Researcher: The surface this nanobody covers is mostly loops, mixing charged and hydrophobic side chains, on the probable chemoreceptor glutamine deamidase CheD from Methanocella.

Target: MGDIAVARNAGILTIIGLGSCVGVALYYPKGRIGGLAHIMLPDSSRSRPGTVMEKYADVGLPTMVDRMKKLGADPIGMTARLVGGASMFKGPAGNGTGVFNIGESNVAACRNCLKAQKIRIAGEEVLGNKGRTMRFDLATGKIVVRYVDGVTLEL

Starting nanobody: QVQLVESGGGLVQAGGSLRLSCAASRSDFSDMPVGWYRQAPGKQRELVADIITERTINYADSVKGRFTIARDNAKNTAYLQMNSLKPEDTAVYYCNAVEVGDILKQLWGQGTQVTVSS

Modeller: Every structure and binding effect here is inferred by computation, not measured. Numbering runs sequentially along each chain rather than by an antibody scheme, and replacements are always in the binder.

Researcher: Round one is Thr53Ile + Leu104Gln. In CDR2, Thr53 lies against target Pro42 and Asp43, hydrogen-bonding to the latter. In CDR3, Leu104 grazes target Ser20, Met40 and Ile102. What happens?

Modeller: The pair comes out far behind the starting design in the prediction, with no reliable binding arrangement. Isoleucine lacks threonine's hydroxyl, so a lost hydrogen bond is plausible, but neither replacement is isolated.

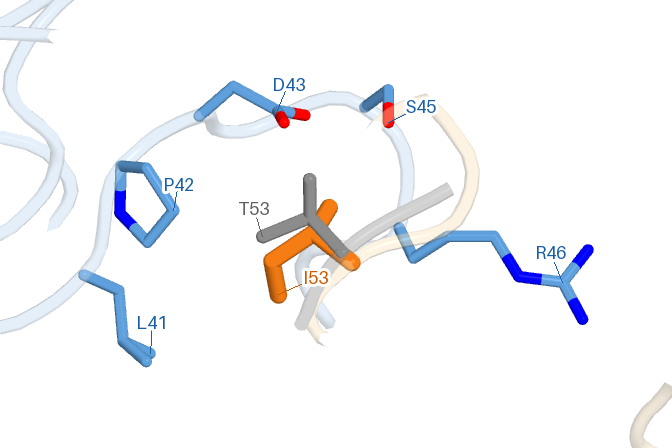
Thr53Ile near target Pro42 and Asp43, with the old side chain gray, the new orange and target residues blue, as in all close-ups. These views use one predicted model apiece and draw its polar contacts as dashes; the text counts only contacts that most of the models share.

Researcher: What about Ile52Leu + Glu54Thr in CDR2? Ile52 rests on target Pro42, Asn101 and Ile102. Glu54 contacts target Ser45 and Arg46, its backbone hydrogen-bonding to Ser45.

Modeller: The prediction puts this far behind and cannot place the binder confidently. Leucine's different branching may fit poorly, or the lost negative charge may matter.

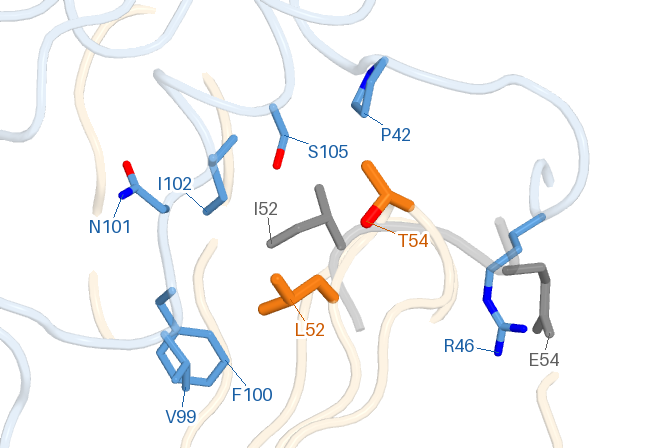
Ile52Leu + Glu54Thr near target Pro42, Arg46 and Ile102.

Researcher: And Val100Trp? This CDR3 valine sits against target Met40 and Leu41.

Modeller: It comes out behind, and the modelled placement is uncertain. The large ring may be hard to accommodate in this design, but there are no dependable contacts to judge by.

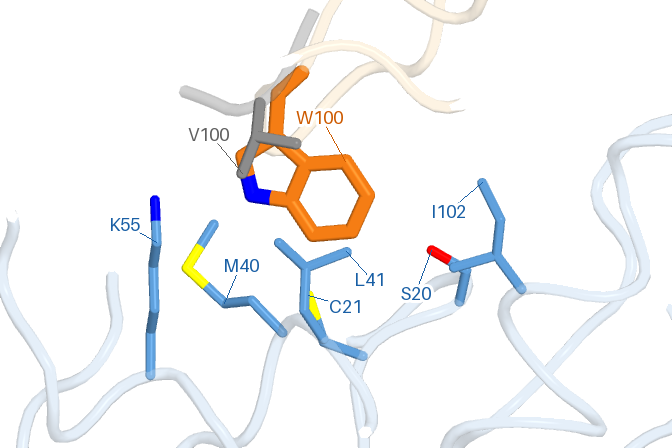
Val100Trp near target Met40 and Leu41.

Researcher: Next is Glu54Pro + Leu104Glu, changing the glutamate by target Ser45 and Arg46 and the leucine grazing target Ser20.

Modeller: This comes out ahead in the prediction and becomes the working design. Pro54 keeps contact with Ser45 but loses the backbone hydrogen bond, while Glu104 gains a hydrogen bond to Ser20. A carboxylate probably suits that serine better than leucine does, though the pair shares the credit.

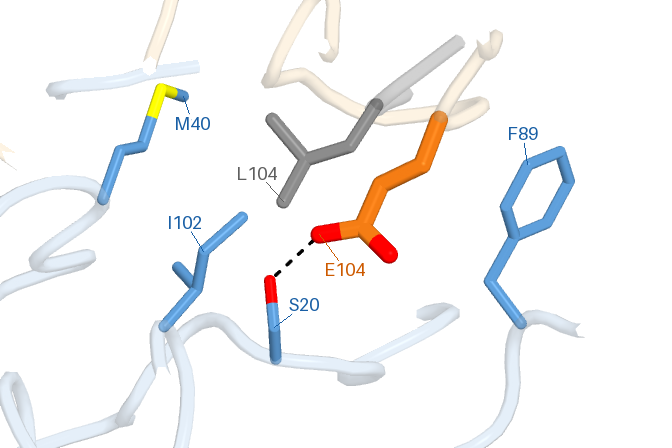
Leu104Glu near target Ser20 and Phe89.

Researcher: How does Val34Gln + Asp102Gly fare? Val34 in CDR1 skims target Phe100, and Asp102 in CDR3 skims target Gly17 and His38.

Modeller: The prediction is level, so neither is kept. Both new residues remain marginal. The binder's Tyr37 and Asn96 gain contacts with target Phe100 while contacts with target Asn101 disappear, perhaps an even trade.

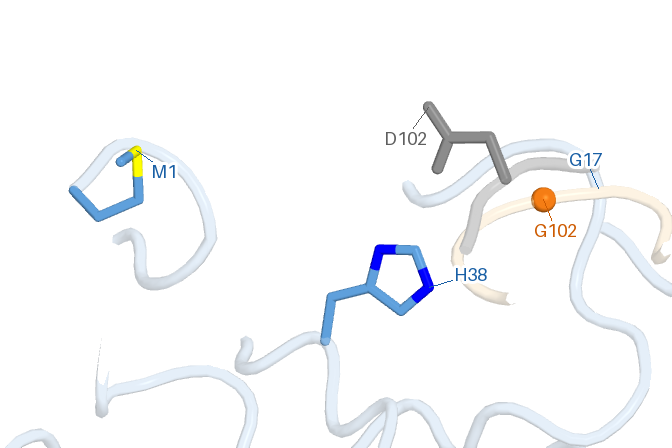
Asp102Gly near target Gly17 and His38.

Researcher: Consider Asp50His + Thr56Arg in CDR2. Asp50 touches target Phe100 and hydrogen-bonds to target Asn101. Thr56 touches target Pro42 and hydrogen-bonds to target Asp43.

Modeller: They come out behind. Arg56 forms a salt bridge with Asp43, but His50 keeps only the Phe100 contact. The new bridge apparently does not make up for the lost hydrogen bonds.

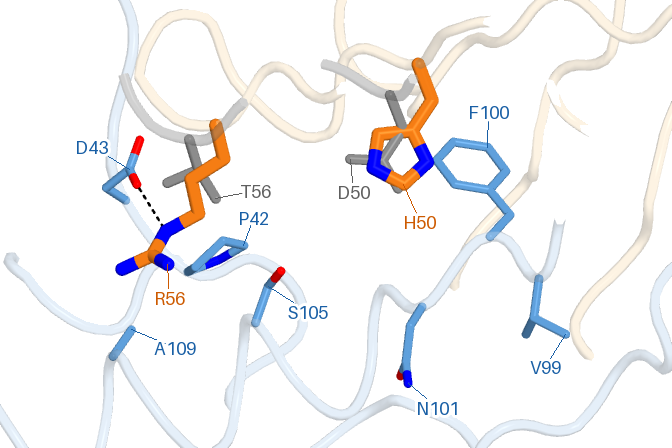
Asp50His + Thr56Arg near target Asp43, Phe100 and Asn101.

Researcher: Now Ser30Asp + Val100Trp. Ser30 in CDR1 brushes target Arg48, and Val100 currently rests on target Met40.

Modeller: The prediction puts the pair ahead, making it the working design. Trp100 spans target Met40 and Leu41, and the binder's Asp31 gains a salt bridge with target Lys55. Asp30 only brushes Arg48, though their charges are complementary. Tryptophan alone fell behind earlier, so either Asp30 or the changed background probably matters.

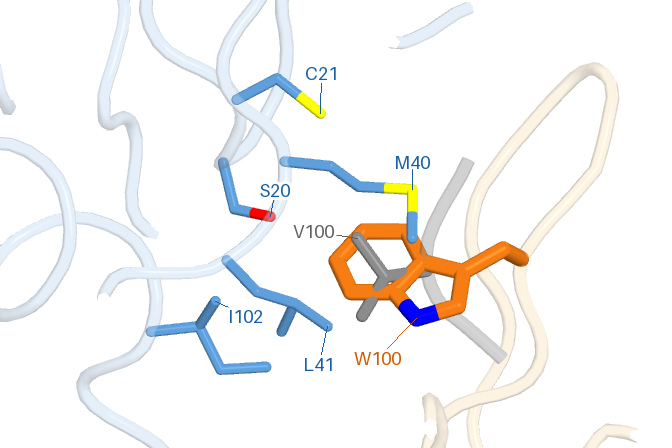
Val100Trp near target Cys21, Met40 and Leu41.

Researcher: What of Gly35Asn + Val98Tyr? Gly35 in CDR1 just reaches target Phe100, while Val98 in CDR3 nestles against target Phe89, Phe100 and Ile102.

Modeller: That design comes out behind. Asn35 finds no lasting partner, and Tyr98 loses Phe100, as do the binder's Pro33 and Asn96. Added bulk may be crowding out the phenylalanine.

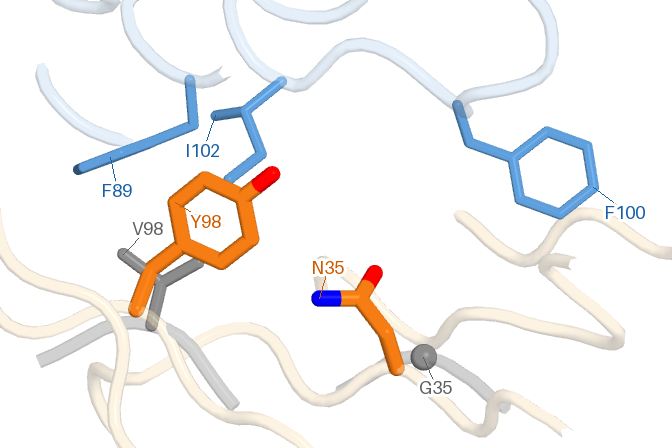
Gly35Asn + Val98Tyr near target Phe89, Phe100 and Ile102.

Researcher: And Gly35Leu alone, at that same glycine beside target Phe100?

Modeller: Far behind in the prediction. Leu35 makes no stable contact, and the binder's Pro33 and Asn96 again lose Phe100. Both variants suggest that glycine leaves room the ring needs.

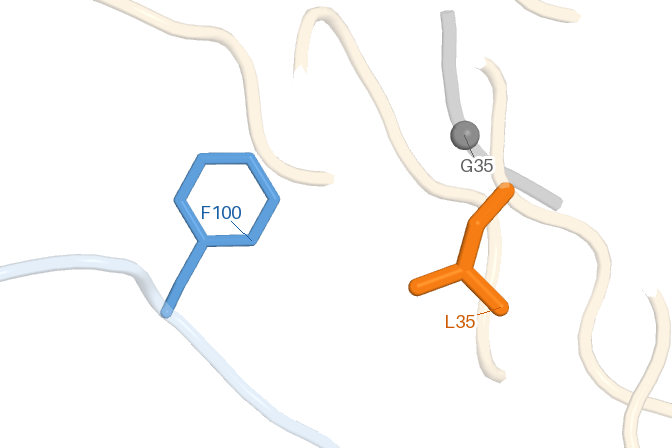
Gly35Leu near target Phe100.

Researcher: Take Trp100Val + Lys105Arg in CDR3. Trp100 covers target Met40 and Leu41, and Lys105 grazes target Phe89.

Modeller: These come out level and are not carried forward. Val100 contacts target Met40 and Ile102, while Arg105 stays peripheral. Either hydrophobic side chain seems workable at binder position 100, hinting that Asp30 contributed to the earlier gain.

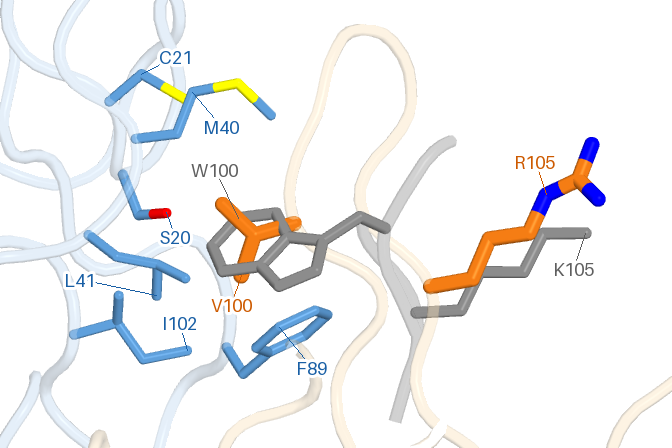
Trp100Val + Lys105Arg near target Met40, Phe89 and Ile102.

Researcher: What about Asp30Gln + Pro33Tyr in CDR1? Asp30 brushes target Arg48, and Pro33 lies on target Phe100 and Ile102.

Modeller: The pair lands far behind, without a trustworthy predicted complex. Tyrosine may be too large for proline's place, and glutamine removes a charge. Either could be responsible.

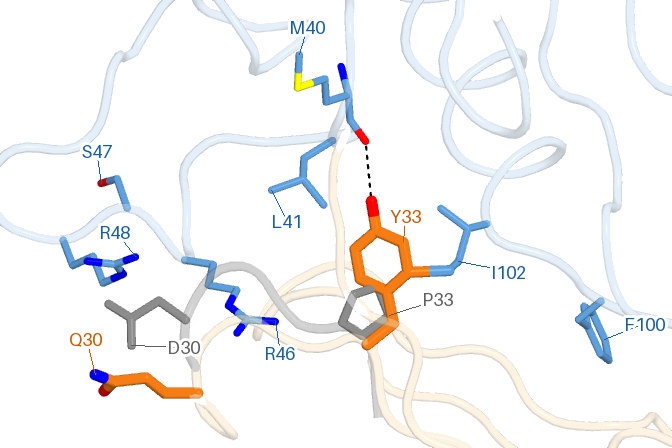
Asp30Gln + Pro33Tyr near target Arg48, Phe100 and Ile102.

Researcher: Then Asp31Trp. This CDR1 aspartate touches target Met40 and Leu41, forms a salt bridge with target Lys55 and hydrogen-bonds to target Tyr56.

Modeller: It comes out far behind. Trp31 lies along target Arg46 to Pro49 instead, and the binder's Arg55 loses its salt bridges with target Asp43 and Asp58. Losing the charged anchor probably unsettles CDR2 as well.

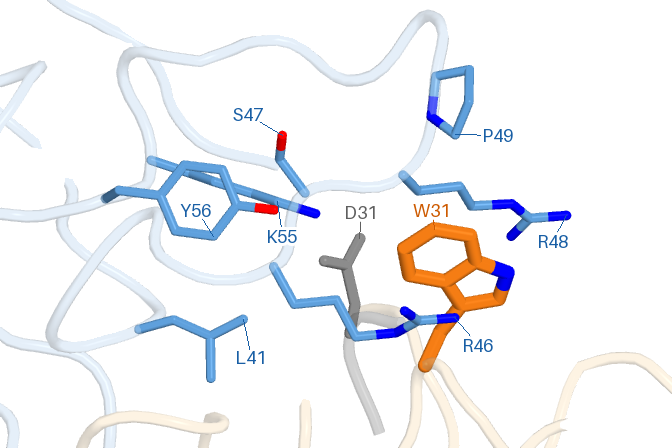
Asp31Trp near target Arg46, Arg48, Lys55 and Tyr56.

Researcher: How about Asp30Asn + Lys105Glu? The old residues only skim target Arg48 and Phe89, respectively.

Modeller: The prediction places them behind. Neither new residue holds a contact, and the binder's Asp31 switches from target Lys55 to Arg48. Asp30's charge may free its neighbour to pair with Lys55, although Glu105 confounds that reading.

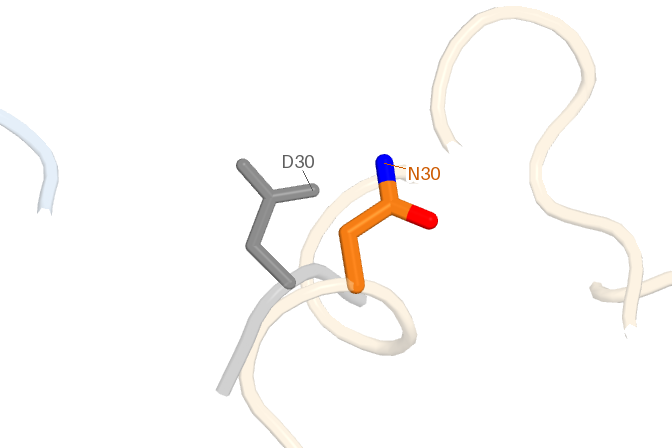
Asp30Asn, with the old binder overlaid on the new pose and no target residue close enough to draw.

Researcher: And Asp31Ser, replacing the partner of target Lys55 and Tyr56 with something small?

Modeller: Serine comes out far behind. It has no persistent contact, and the binder's Val98 and Glu104 lose target Phe89. Since small and large replacements both suffer, the carboxylate itself is likely what counts.

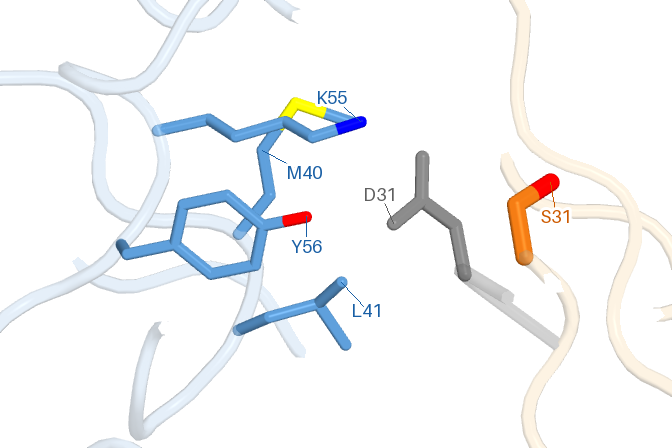
Asp31Ser near target Lys55 and Tyr56.

Researcher: What does Arg26Gln do? This CDR1 arginine has no regular target contact.

Modeller: The prediction stays level, and arginine is retained. Glutamine makes no lasting contact either, consistent with a position outside the interface.

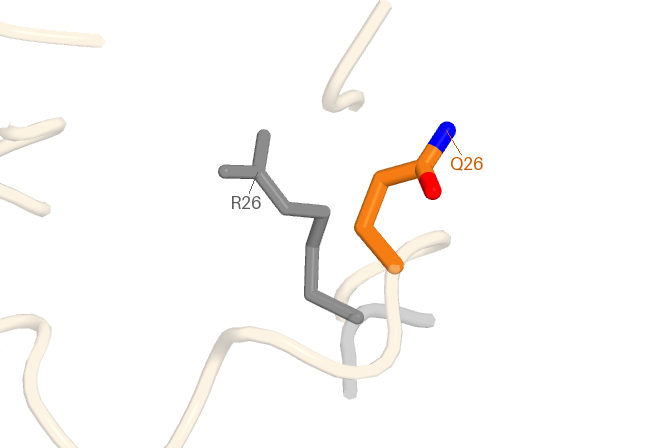
Arg26Gln, with no target residue close enough to draw.

Researcher: Next, Asp30Ile + Asp31Ala, changing the aspartates by target Arg48 and Lys55.

Modeller: Together they come out far behind. Neither new side chain engages the target, and the binder's Val98 again loses target Phe89. Nonpolar groups cannot pair with these positive charges, and losing Asp31 could suffice to explain the result.

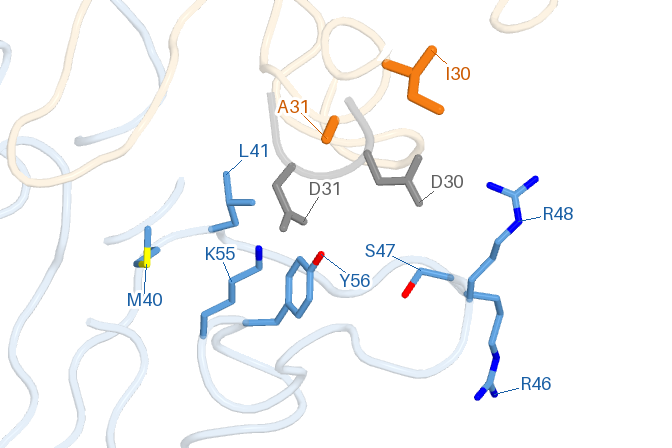
Asp30Ile + Asp31Ala near target Arg48, Lys55 and Tyr56.

Researcher: What about Pro54Glu, restoring the starting residue where proline rests on target Ser45?

Modeller: It comes out ahead in the prediction and becomes the working design. Glu54 also rests on Ser45, so its contacts do not explain the gain. The result does suggest that Glu104, rather than proline, drove round four's improvement.

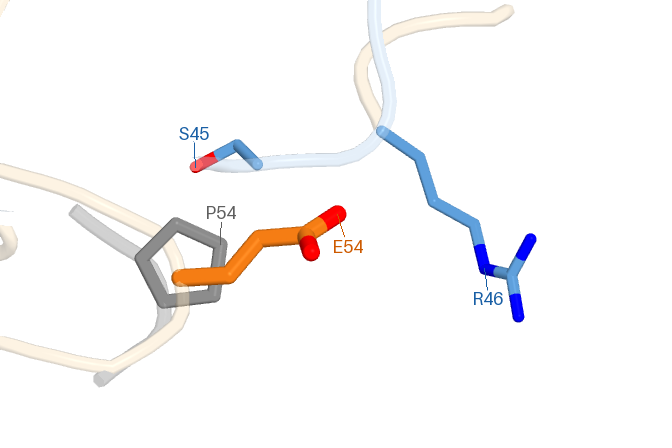
Pro54Glu near target Ser45 and Arg46.

Researcher: And Asp30Asn + Glu54Asp? Asp30 now has a salt bridge and a hydrogen bond with target Arg48, while Glu54 touches target Ser45.

Modeller: The prediction puts this far behind, and the binder shifts. Asp54 gains a salt bridge with target Arg46, but Asn30 keeps only a backbone hydrogen bond, also to Arg46. The binder's Asp31 again trades target Lys55 for Arg48. That echoes the other Asp30Asn round and points to the lost charge, without isolating it.

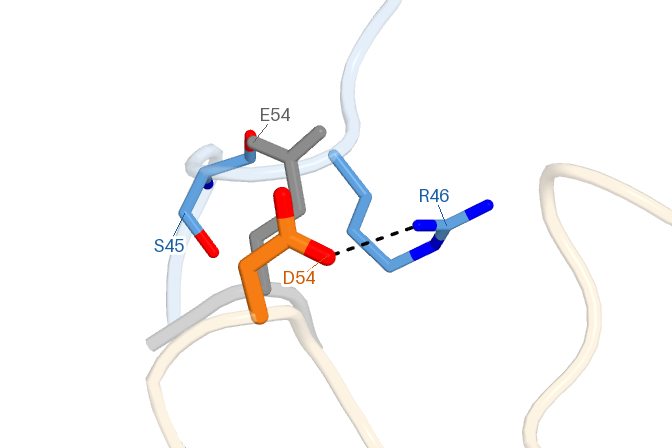
Glu54Asp near target Ser45 and Arg46.

Researcher: Which design is best overall?

Modeller: The working design from round seventeen, carrying Ser30Asp + Val100Trp + Leu104Glu. It comes out far ahead of the start in the prediction, with a confidently modelled interface.

Final nanobody: QVQLVESGGGLVQAGGSLRLSCAASRSDFDDMPVGWYRQAPGKQRELVADIITERTINYADSVKGRFTIARDNAKNTAYLQMNSLKPEDTAVYYCNAVEWGDIEKQLWGQGTQVTVSS

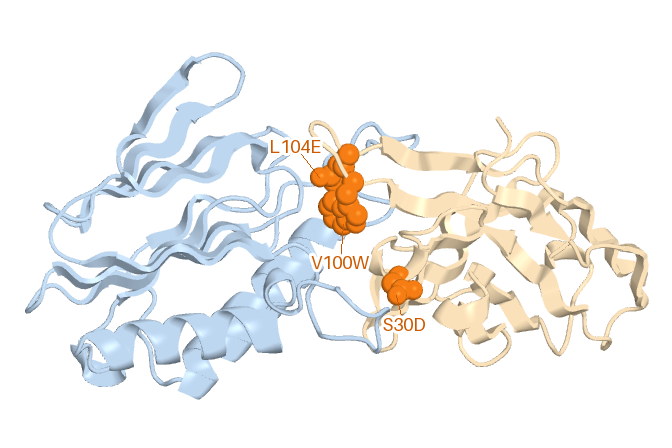
The final complex, with the target pale blue, the binder pale orange and side chains that differ from the start as orange spheres.

Researcher: So what does this target want from a binder?

Modeller: The predictions favor two acidic side chains in CDR1: Asp31 facing target Lys55 and, less directly established, Asp30 facing target Arg48. In CDR2, the favored design surrounds target Asp43 with the hydroxyls of Thr53 and Thr56 and the positive charge of Arg55, and glutamate is preferred to proline at position 54.

Compact hydrophobic residues, the binder's Pro33, Ile52 and Val98, cover target Ile102 and its neighbours, while Gly35 appears to leave space for target Phe100. In CDR3, tryptophan or valine at position 100 covers target Met40, and Glu104 hydrogen-bonds to target Ser20.

The predictions argue most clearly against replacing the binder's Asp31 or enlarging Gly35. Paired replacements also caution against neutralizing Asp30, adding bulk at Pro33 or Val98, and disturbing CDR2's hydrogen bonds, even when a new salt bridge forms.